The starting design is a helical minibinder of 88 residues, and its target is a putative peptidase C40 family protein from Micrococcales. Every structure and outcome here is a prediction, with no measured affinity behind it.

Target sequence: MKLLSAAPARLLATGVLAVGLSGGIASVSAPVAQAAPAAPTSVSVQTGLSSAQARSVLRIAASKKGTPYRYGAAGPNRFDCSGFTSWTFKRVGKSLPRTANQQYRASKKISRGQARPGDLVFYGGRNKHHVGIYAGNGKMWHSPRTGDVVKLSSVRGGASYGRVR

Starting binder: DFDFDREFDRYFDRGRLDEDAFDDFEHIIELGFRENFDTDEPDEELFERFLRDLVRAFRRFRRGGDPRDYRRDSLREYRRFLRRYRRR

Backbone model:
Amino acid sequence: MKLLSAAPARLLATGVLAVGLSGGIASVSAPVAQAAPAAPTSVSVQTGLSSAQARSVLRIAASKKGTPYRYGAAGPNRFDCSGFTSWTFKRVGKSLPRTANQQYRASKKISRGQARPGDLVFYGGRNKHHVGIYAGNGKMWHSPRTGDVVKLSSVRGGASYGRVR
Amino acid sequence: DFDFDREFDRYFDRGRLDEDAFDDFEHIIELGFRENFDTDEPDEELFERFLRDLVRAFRRFRRGGDPRDYRRDSLREYRRFLRRYRRR
Repeated sequence: MKLLSAAPARLLATGVLAVGLSGGIASVSAPVAQAAPAAPTSVSVQTGLSSAQARSVLRIAASKKGTPYRYGAAGPNRFDCSGFTSWTFKRVGKSLPRTANQQYRASKKISRGQARPGDLVFYGGRNKHHVGIYAGNGKMWHSPRTGDVVKLSSVRGGASYGRVR
Repeated sequence: DFDFDREFDRYFDRGRLDEDAFDDFEHIIELGFRENFDTDEPDEELFERFLRDLVRAFRRFRRGGDPRDYRRDSLREYRRFLRRYRRR
């Protein structure tokens, strides 16, 4: 149990070196399957969600309404904030890092005016301590804190926004 | 090391004693735990109990408690958590 975050995170970080191409070249990771992960590039070419994926993300997020918050949990029956986003996006084929701050750093930074349903919303300064899923109209789905449940909430002023790559 | 008193005062001495301030404070405690106590064998169950005790104290405060009593009670729960955690 206590190794849960470590294992997934390690795998994600390692696997996403996203270089599986030439593999090797003596450089990053080759085409591993031919394609050593990721490399190329390839990794950075995928930006955002399709409209269908965004609708699925929001439907899946809403389906967990009422699920209790628990520190360290990543679903399906309990979530912390970034476990909720991570679990939800995995169901549409997007792997997110485990913590809110890591999710922020991995995302494409966007302004509030650019935000679309399915983008991520963050609270905090240099080290983001909270994340949710933007639902449009100034609202987000999130797992808020101990003693609360997954719910749709208004986004506070001062939030930062990120787009899943 | 995570400094509970400083973080508590940051969120509550500025006149922010509402649900949003508590949410931010609780998240900062979780971040502090992850960054300072996330070892090979973190006792998440003990930490979760501490978080629930903090939430219970906050809810009692919101129903009309004295902020200074709330500060003292919250610090007592954190010190209890530290003693129990460090014995492991």

The binder sits mainly on its second helix. Its Glu19, Asp20, Asp23 and Asp24 form salt bridges with the target's Arg145 and Arg156, while its His27 and Glu30 reach the target's His129, His130, Tyr69 and Tyr71. The third helix lies against the target's Tyr71 and Thr146. Each variant makes swaps in the incumbent, the best design so far, and is compared with it.

The first variant combines Asp20Gln, Glu30Ala and Glu48Ser. Basically, the trio pushes predicted binding far downward, leaving no reliable pose. Asp20 had paired with the target's Arg156, Glu30 had hydrogen-bonded to its Tyr69, and Glu48 had only grazed the target. With three acids removed together, the blame cannot be assigned.

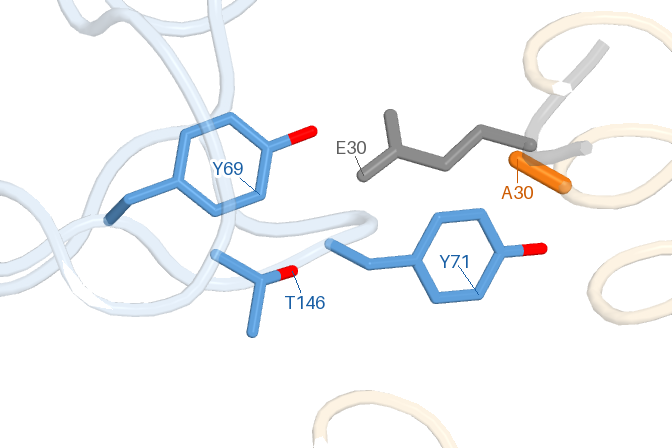
Glu30Ala near Tyr69, Tyr71 and Thr146, with the old side chain gray, the new one orange and target residues blue. The close-ups each come from a single predicted structure, whose polar contacts are dashed; a bond that most other predictions lack is treated as absent in the text.

In this model, Asp24Asn appears to leave the binder much worse at binding, without a dependable pose. Asp24 rests on the target's His129 and forms a salt bridge with its Arg156. Asparagine is nearly the same shape but neutral, which suggests that the charge matters.

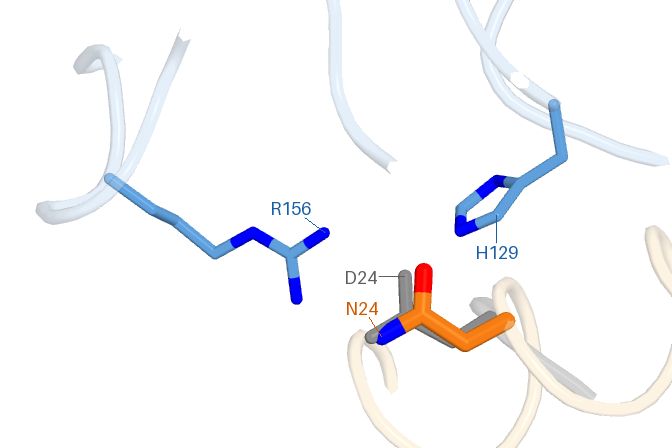
Asp24Asn overlaid on the earlier pose, beside the target's His129 and Arg156.

What Arg52Gln does, basically, is leave predicted binding about as it was. On the third helix, arginine brushes the target's Tyr69 and Thr146, whereas glutamine settles against Thr146. The closer contact brings no clear gain, so the incumbent stays.

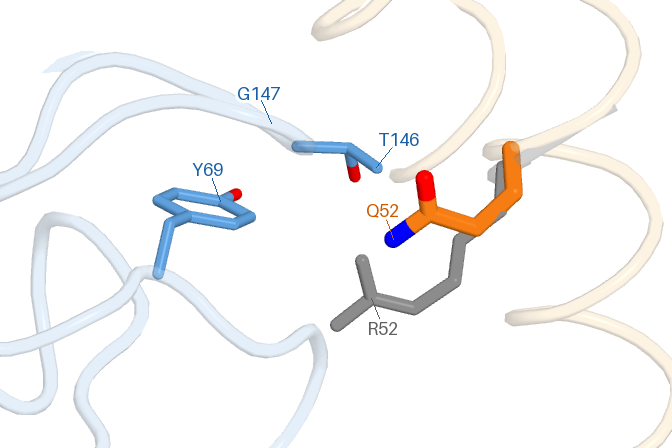
Arg52Gln beside the target's Tyr69, Thr146 and Gly147.

With Asp20Ser, His27Tyr and Leu51Phe, predicted binding is greatly diminished, and no pose is trustworthy. The variant removes the acid facing the target's Arg156, replaces the histidine bonded to its His129 and His130, and enlarges the side chain against its Thr146. Any of these could be responsible.

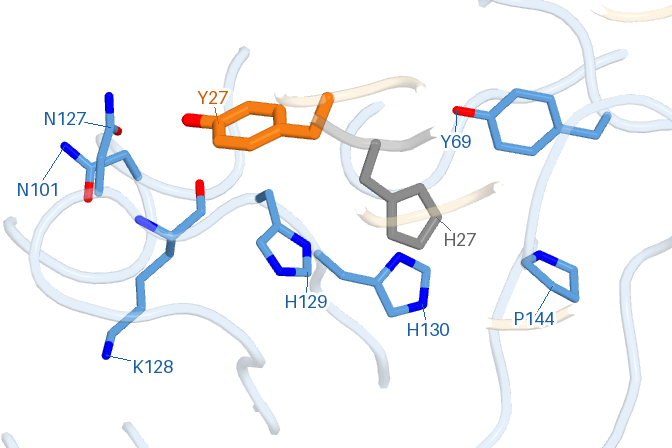
His27Tyr overlaid on the earlier pose, near the target's Tyr69, His129, His130 and Pro144.

His27Arg yields a far looser binder in the model, with no convincing placement. His27 packs against the target's His129 and His130 and hydrogen-bonds to both, as well as to the Pro144 backbone. A compact ring that can donate and accept hydrogen bonds probably suits this spot better than a long, positive side chain.

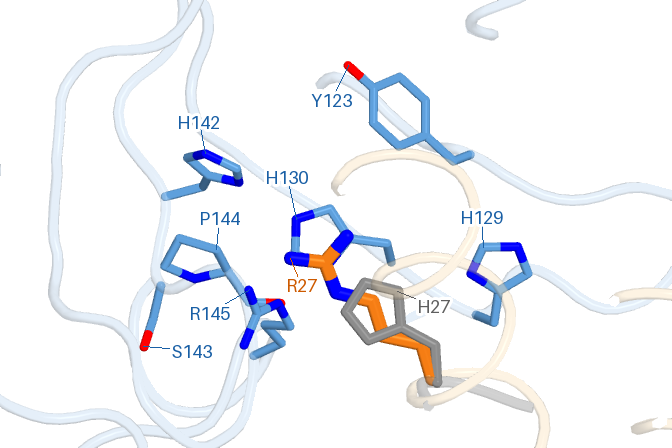
His27Arg overlaid on the earlier pose, near the target's His129, His130, Pro144 and Arg145.

Basically, Asp20Gln alone pushes predicted binding sharply downward, and the pose becomes uncertain. Glutamine is longer than aspartate and cannot form its salt bridge with the target's Arg156. This swap could account for the first variant's result, though that does not clear the other two.

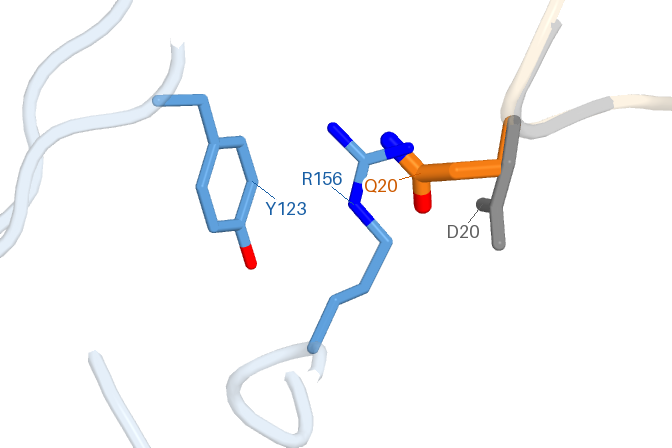
Asp20Gln overlaid on the earlier pose, beside the target's Tyr123 and Arg156.

In this model, His27Tyr alone appears to leave the binder far worse at binding, again without a reliable pose. Tyrosine keeps a ring, but it is larger and carries its polar group farther out. Together with the arginine result, this suggests that the target's histidine pair needs a partner of His27's size and bonding geometry.

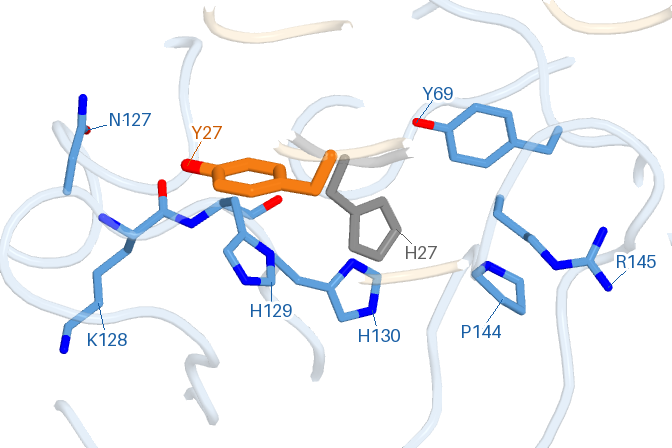
His27Tyr overlaid on the earlier pose, near the target's His129, His130, Pro144 and Arg145.

What Glu26Asp, Phe47Tyr and Leu51Gln do together is greatly reduce predicted binding, leaving no credible pose. Glu26 had hydrogen-bonded to the target's Thr146, Leu51 had leaned on the same residue, and Phe47 had met its Tyr71. A shorter acid may fall short and added polarity may spoil the packing, but the effects cannot be separated.

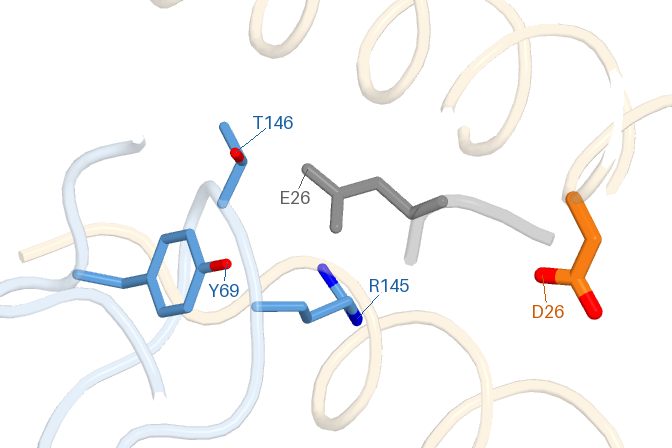
Glu26Asp overlaid on the earlier pose, near the target's Tyr69, Arg145 and Thr146.

With Glu35Asp, predicted binding is enhanced, and this variant becomes the incumbent. On the second helix, Glu35 had hydrogen-bonded to the target's Asn127, which the shorter aspartate only grazes. The pose shifts, and the binder's Arg34 stops packing against the target's Tyr71. These lost contacts do not explain the gain.

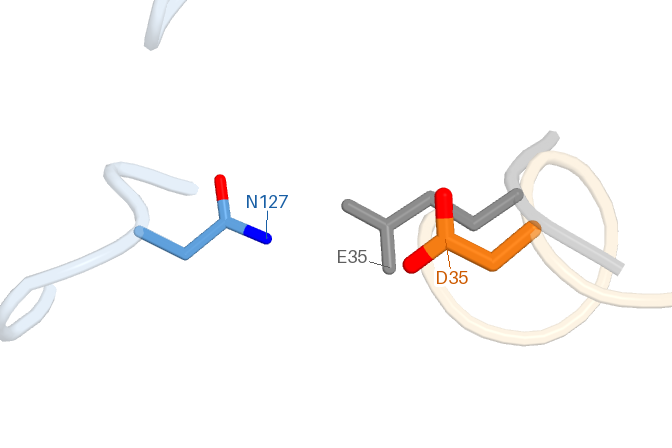
Glu35Asp beside the target's Asn127.

Leu31Arg is predicted to yield a much looser binder. In the incumbent, Leu31 lies against the target's His129, while arginine goes to its Asn127 and bonds to the backbone there. The binder's Glu26 and Leu51 gain contacts, but His27 loses its hydrogen bond to His129, and Asp20 and Arg59 lose bonds too. The new contacts seem a poor trade for a well-seated His129.

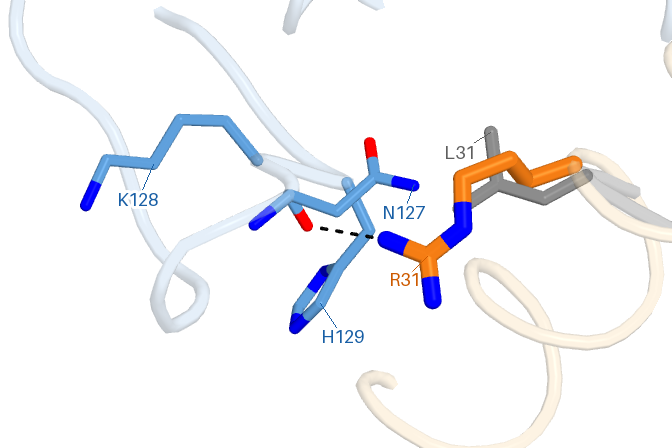
Leu31Arg near the target's Asn127, Lys128 and His129, with the old binder overlaid on the new pose.

Basically, Glu44Leu pushes predicted binding upward, and the swap is kept. Both side chains sit on the third helix and rest against the target's Tyr71. Leucine probably suits that aromatic ring better because it covers it without drawing a charge away from water.

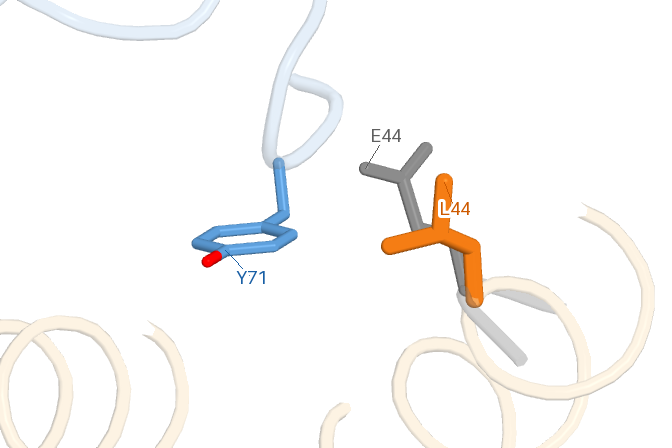
Glu44Leu beside the target's Tyr71, with the old binder overlaid on the new pose.

In this model, Thr39Arg, Arg52Gln and Arg86Leu appear to leave the binder better at binding, and all three carry forward. Loop position 39 has no steady target contact before or after, Gln52 settles against the target's Thr146, and position 86 gives up a faint touch on its Met1. The pose shifts, and the binder's Asp38 gains a hydrogen bond to the target's Tyr71. That bond may help, but no single swap earns the credit, and Arg52Gln alone made little difference earlier.

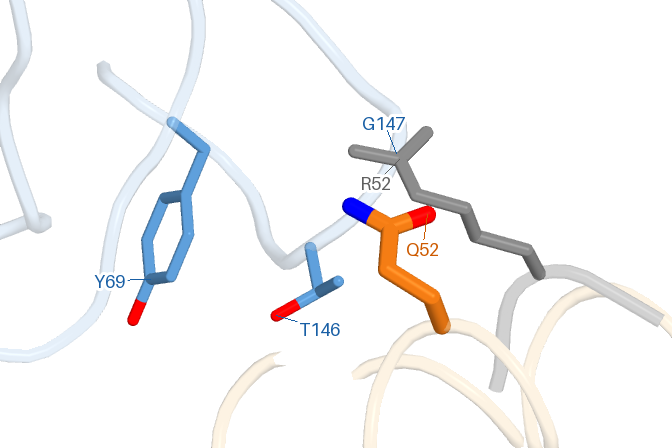
Arg52Gln near the target's Tyr69, Thr146 and Gly147.

What Ile28Leu does, basically, is cut predicted binding steeply. Both isomers pack against the target's His129, yet the binder's Asp38 loses its bond to Tyr71, and its Glu48 loses a salt bridge and packing with the target's Arg70. Isoleucine's branching may help seat the second helix so that these distant contacts can form.

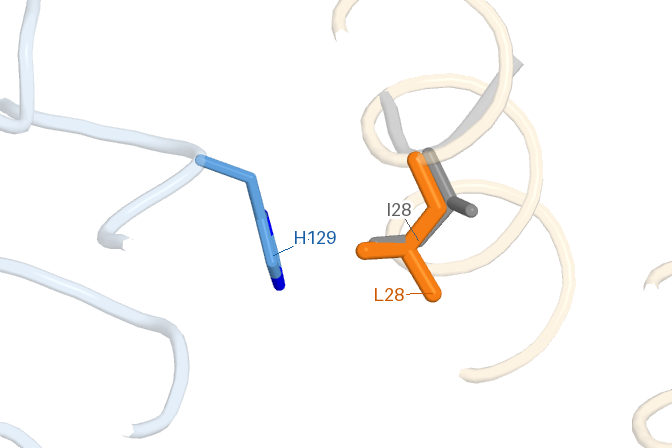
Ile28Leu beside the target's His129.

With Glu30Leu, predicted binding is greatly diminished, and no dependable pose remains. Glu30 lies against the target's Tyr69 and Tyr71 and hydrogen-bonds to Tyr69. Leucine, like the alanine in the first variant, cannot make that bond. So the swap that suited position 44 does not transfer here, probably because this glutamate has a polar partner.

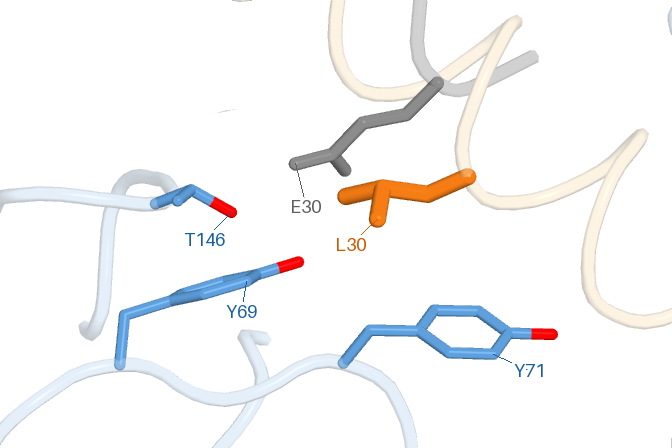
Glu30Leu near the target's Tyr69, Tyr71 and Thr146.

Arg71Tyr, on the binder's fourth helix, yields a far looser binder in the model. Neither side chain touches the target steadily, but the pose shifts, and the binder's Asp38 and Glu48 lose their hold on the target's Tyr71 and Arg70. The effect looks indirect, and the contacts do not reveal its cause.

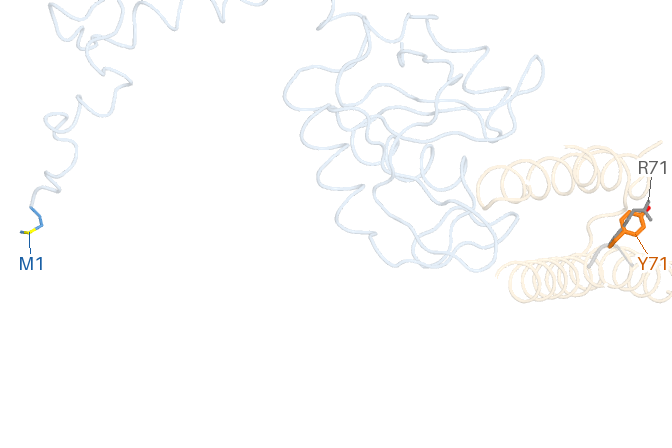
Arg71Tyr near the target's Met1.

Basically, Phe2Tyr, Arg39Lys and Val55Ala push predicted binding far downward. Tyr2 just brushes the target's Ser5, Lys39 has no steady contact, and Ala55 still meets its Thr146. In the shifted pose, the binder's Glu26 gains contacts with Arg145 and Thr146, while its Glu48 parts from Arg70. That broken salt bridge may matter, but it cannot be pinned on one swap.

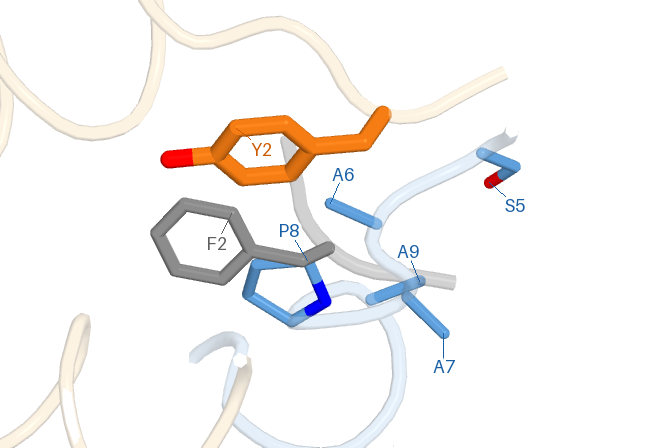
Phe2Tyr near the target's Ser5 through Ala9, with the old binder overlaid on the new pose.

In this model, Gly32Asp appears to leave the binder worse at binding. Position 32, on the second helix, has no steady target contact either way. The pose moves, and although Glu26 gains a bond to the target's Thr146 backbone, His27 loses its bond to His130 and Asp38 its bond to Tyr71. Adding a side chain may disturb the binder's own packing.

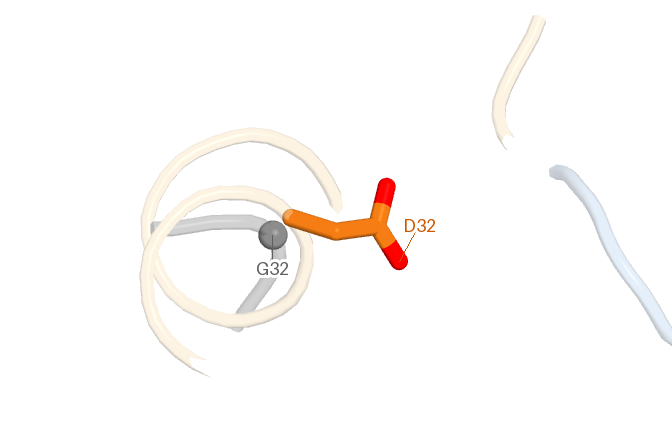
Gly32Asp, with no target residue close enough to be drawn.

What Arg34Leu, Tyr78Leu and Arg79Val do together is sharply reduce predicted binding, leaving the pose unresolved. Arg34 had only skimmed the target's Tyr71 and Thr99, while Tyr78 and Arg79, on the fourth helix, had rested on its Leu3 and Met1. Smaller side chains may lose that grip on the target's N-terminus, though no swap is tested alone.

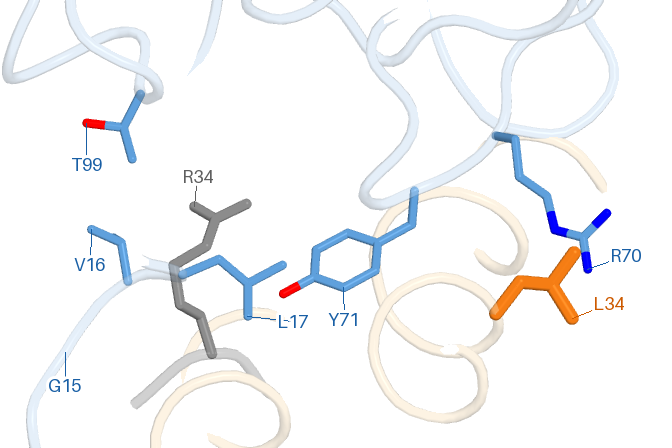
Arg34Leu overlaid on the earlier pose, near the target's Arg70, Tyr71 and Thr99.

The best design overall carries Glu35Asp, Thr39Arg, Glu44Leu, Arg52Gln and Arg86Leu. It is predicted to bind far better than the start, and its modelled interface is confident.

Final binder: DFDFDREFDRYFDRGRLDEDAFDDFEHIIELGFRDNFDRDEPDLELFERFLQDLVRAFRRFRRGGDPRDYRRDSLREYRRFLRRYLRR

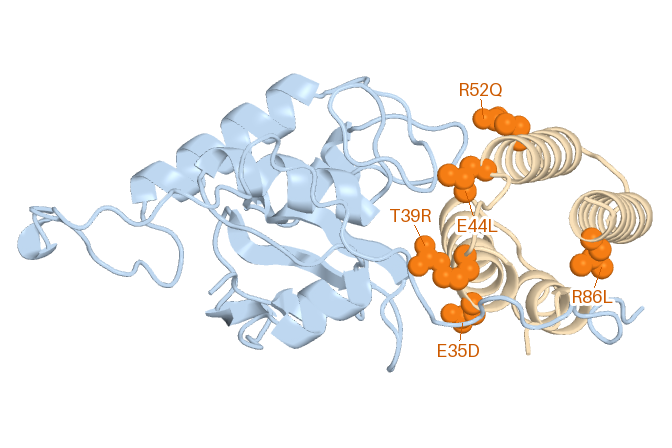
The final complex, with the target pale blue, the binder pale orange and side chains that differ from the start as orange spheres.

For this target, the predictions favor a second helix that offers acids to Arg145 and Arg156. Aspartate is preferred at binder positions 20 and 24, although in the final pose only Asp24 forms a salt bridge with Arg156, while Asp20 holds it through packing and a backbone hydrogen bond. The target's His129 and His130 are best served by histidine at 27, with Ile28 and Leu31 against His129. Its Tyr69 favors the hydrogen-bonding Glu30, and its Tyr71 favors nonpolar leucine at 44. The short Asp35 is preferred too, for reasons that remain unclear.

The predictions also favor preserving the bonds from the binder's Asp38 and Glu48 to the target's Tyr71 and Arg70, since one or both vanish in several weaker variants. They argue against neutralizing the acids at 20, 24 and 30, putting larger side chains at 27 or 31, and assuming a swap is harmless because it is conservative, like Ile28Leu, or away from the interface, like Gly32Asp and Arg71Tyr.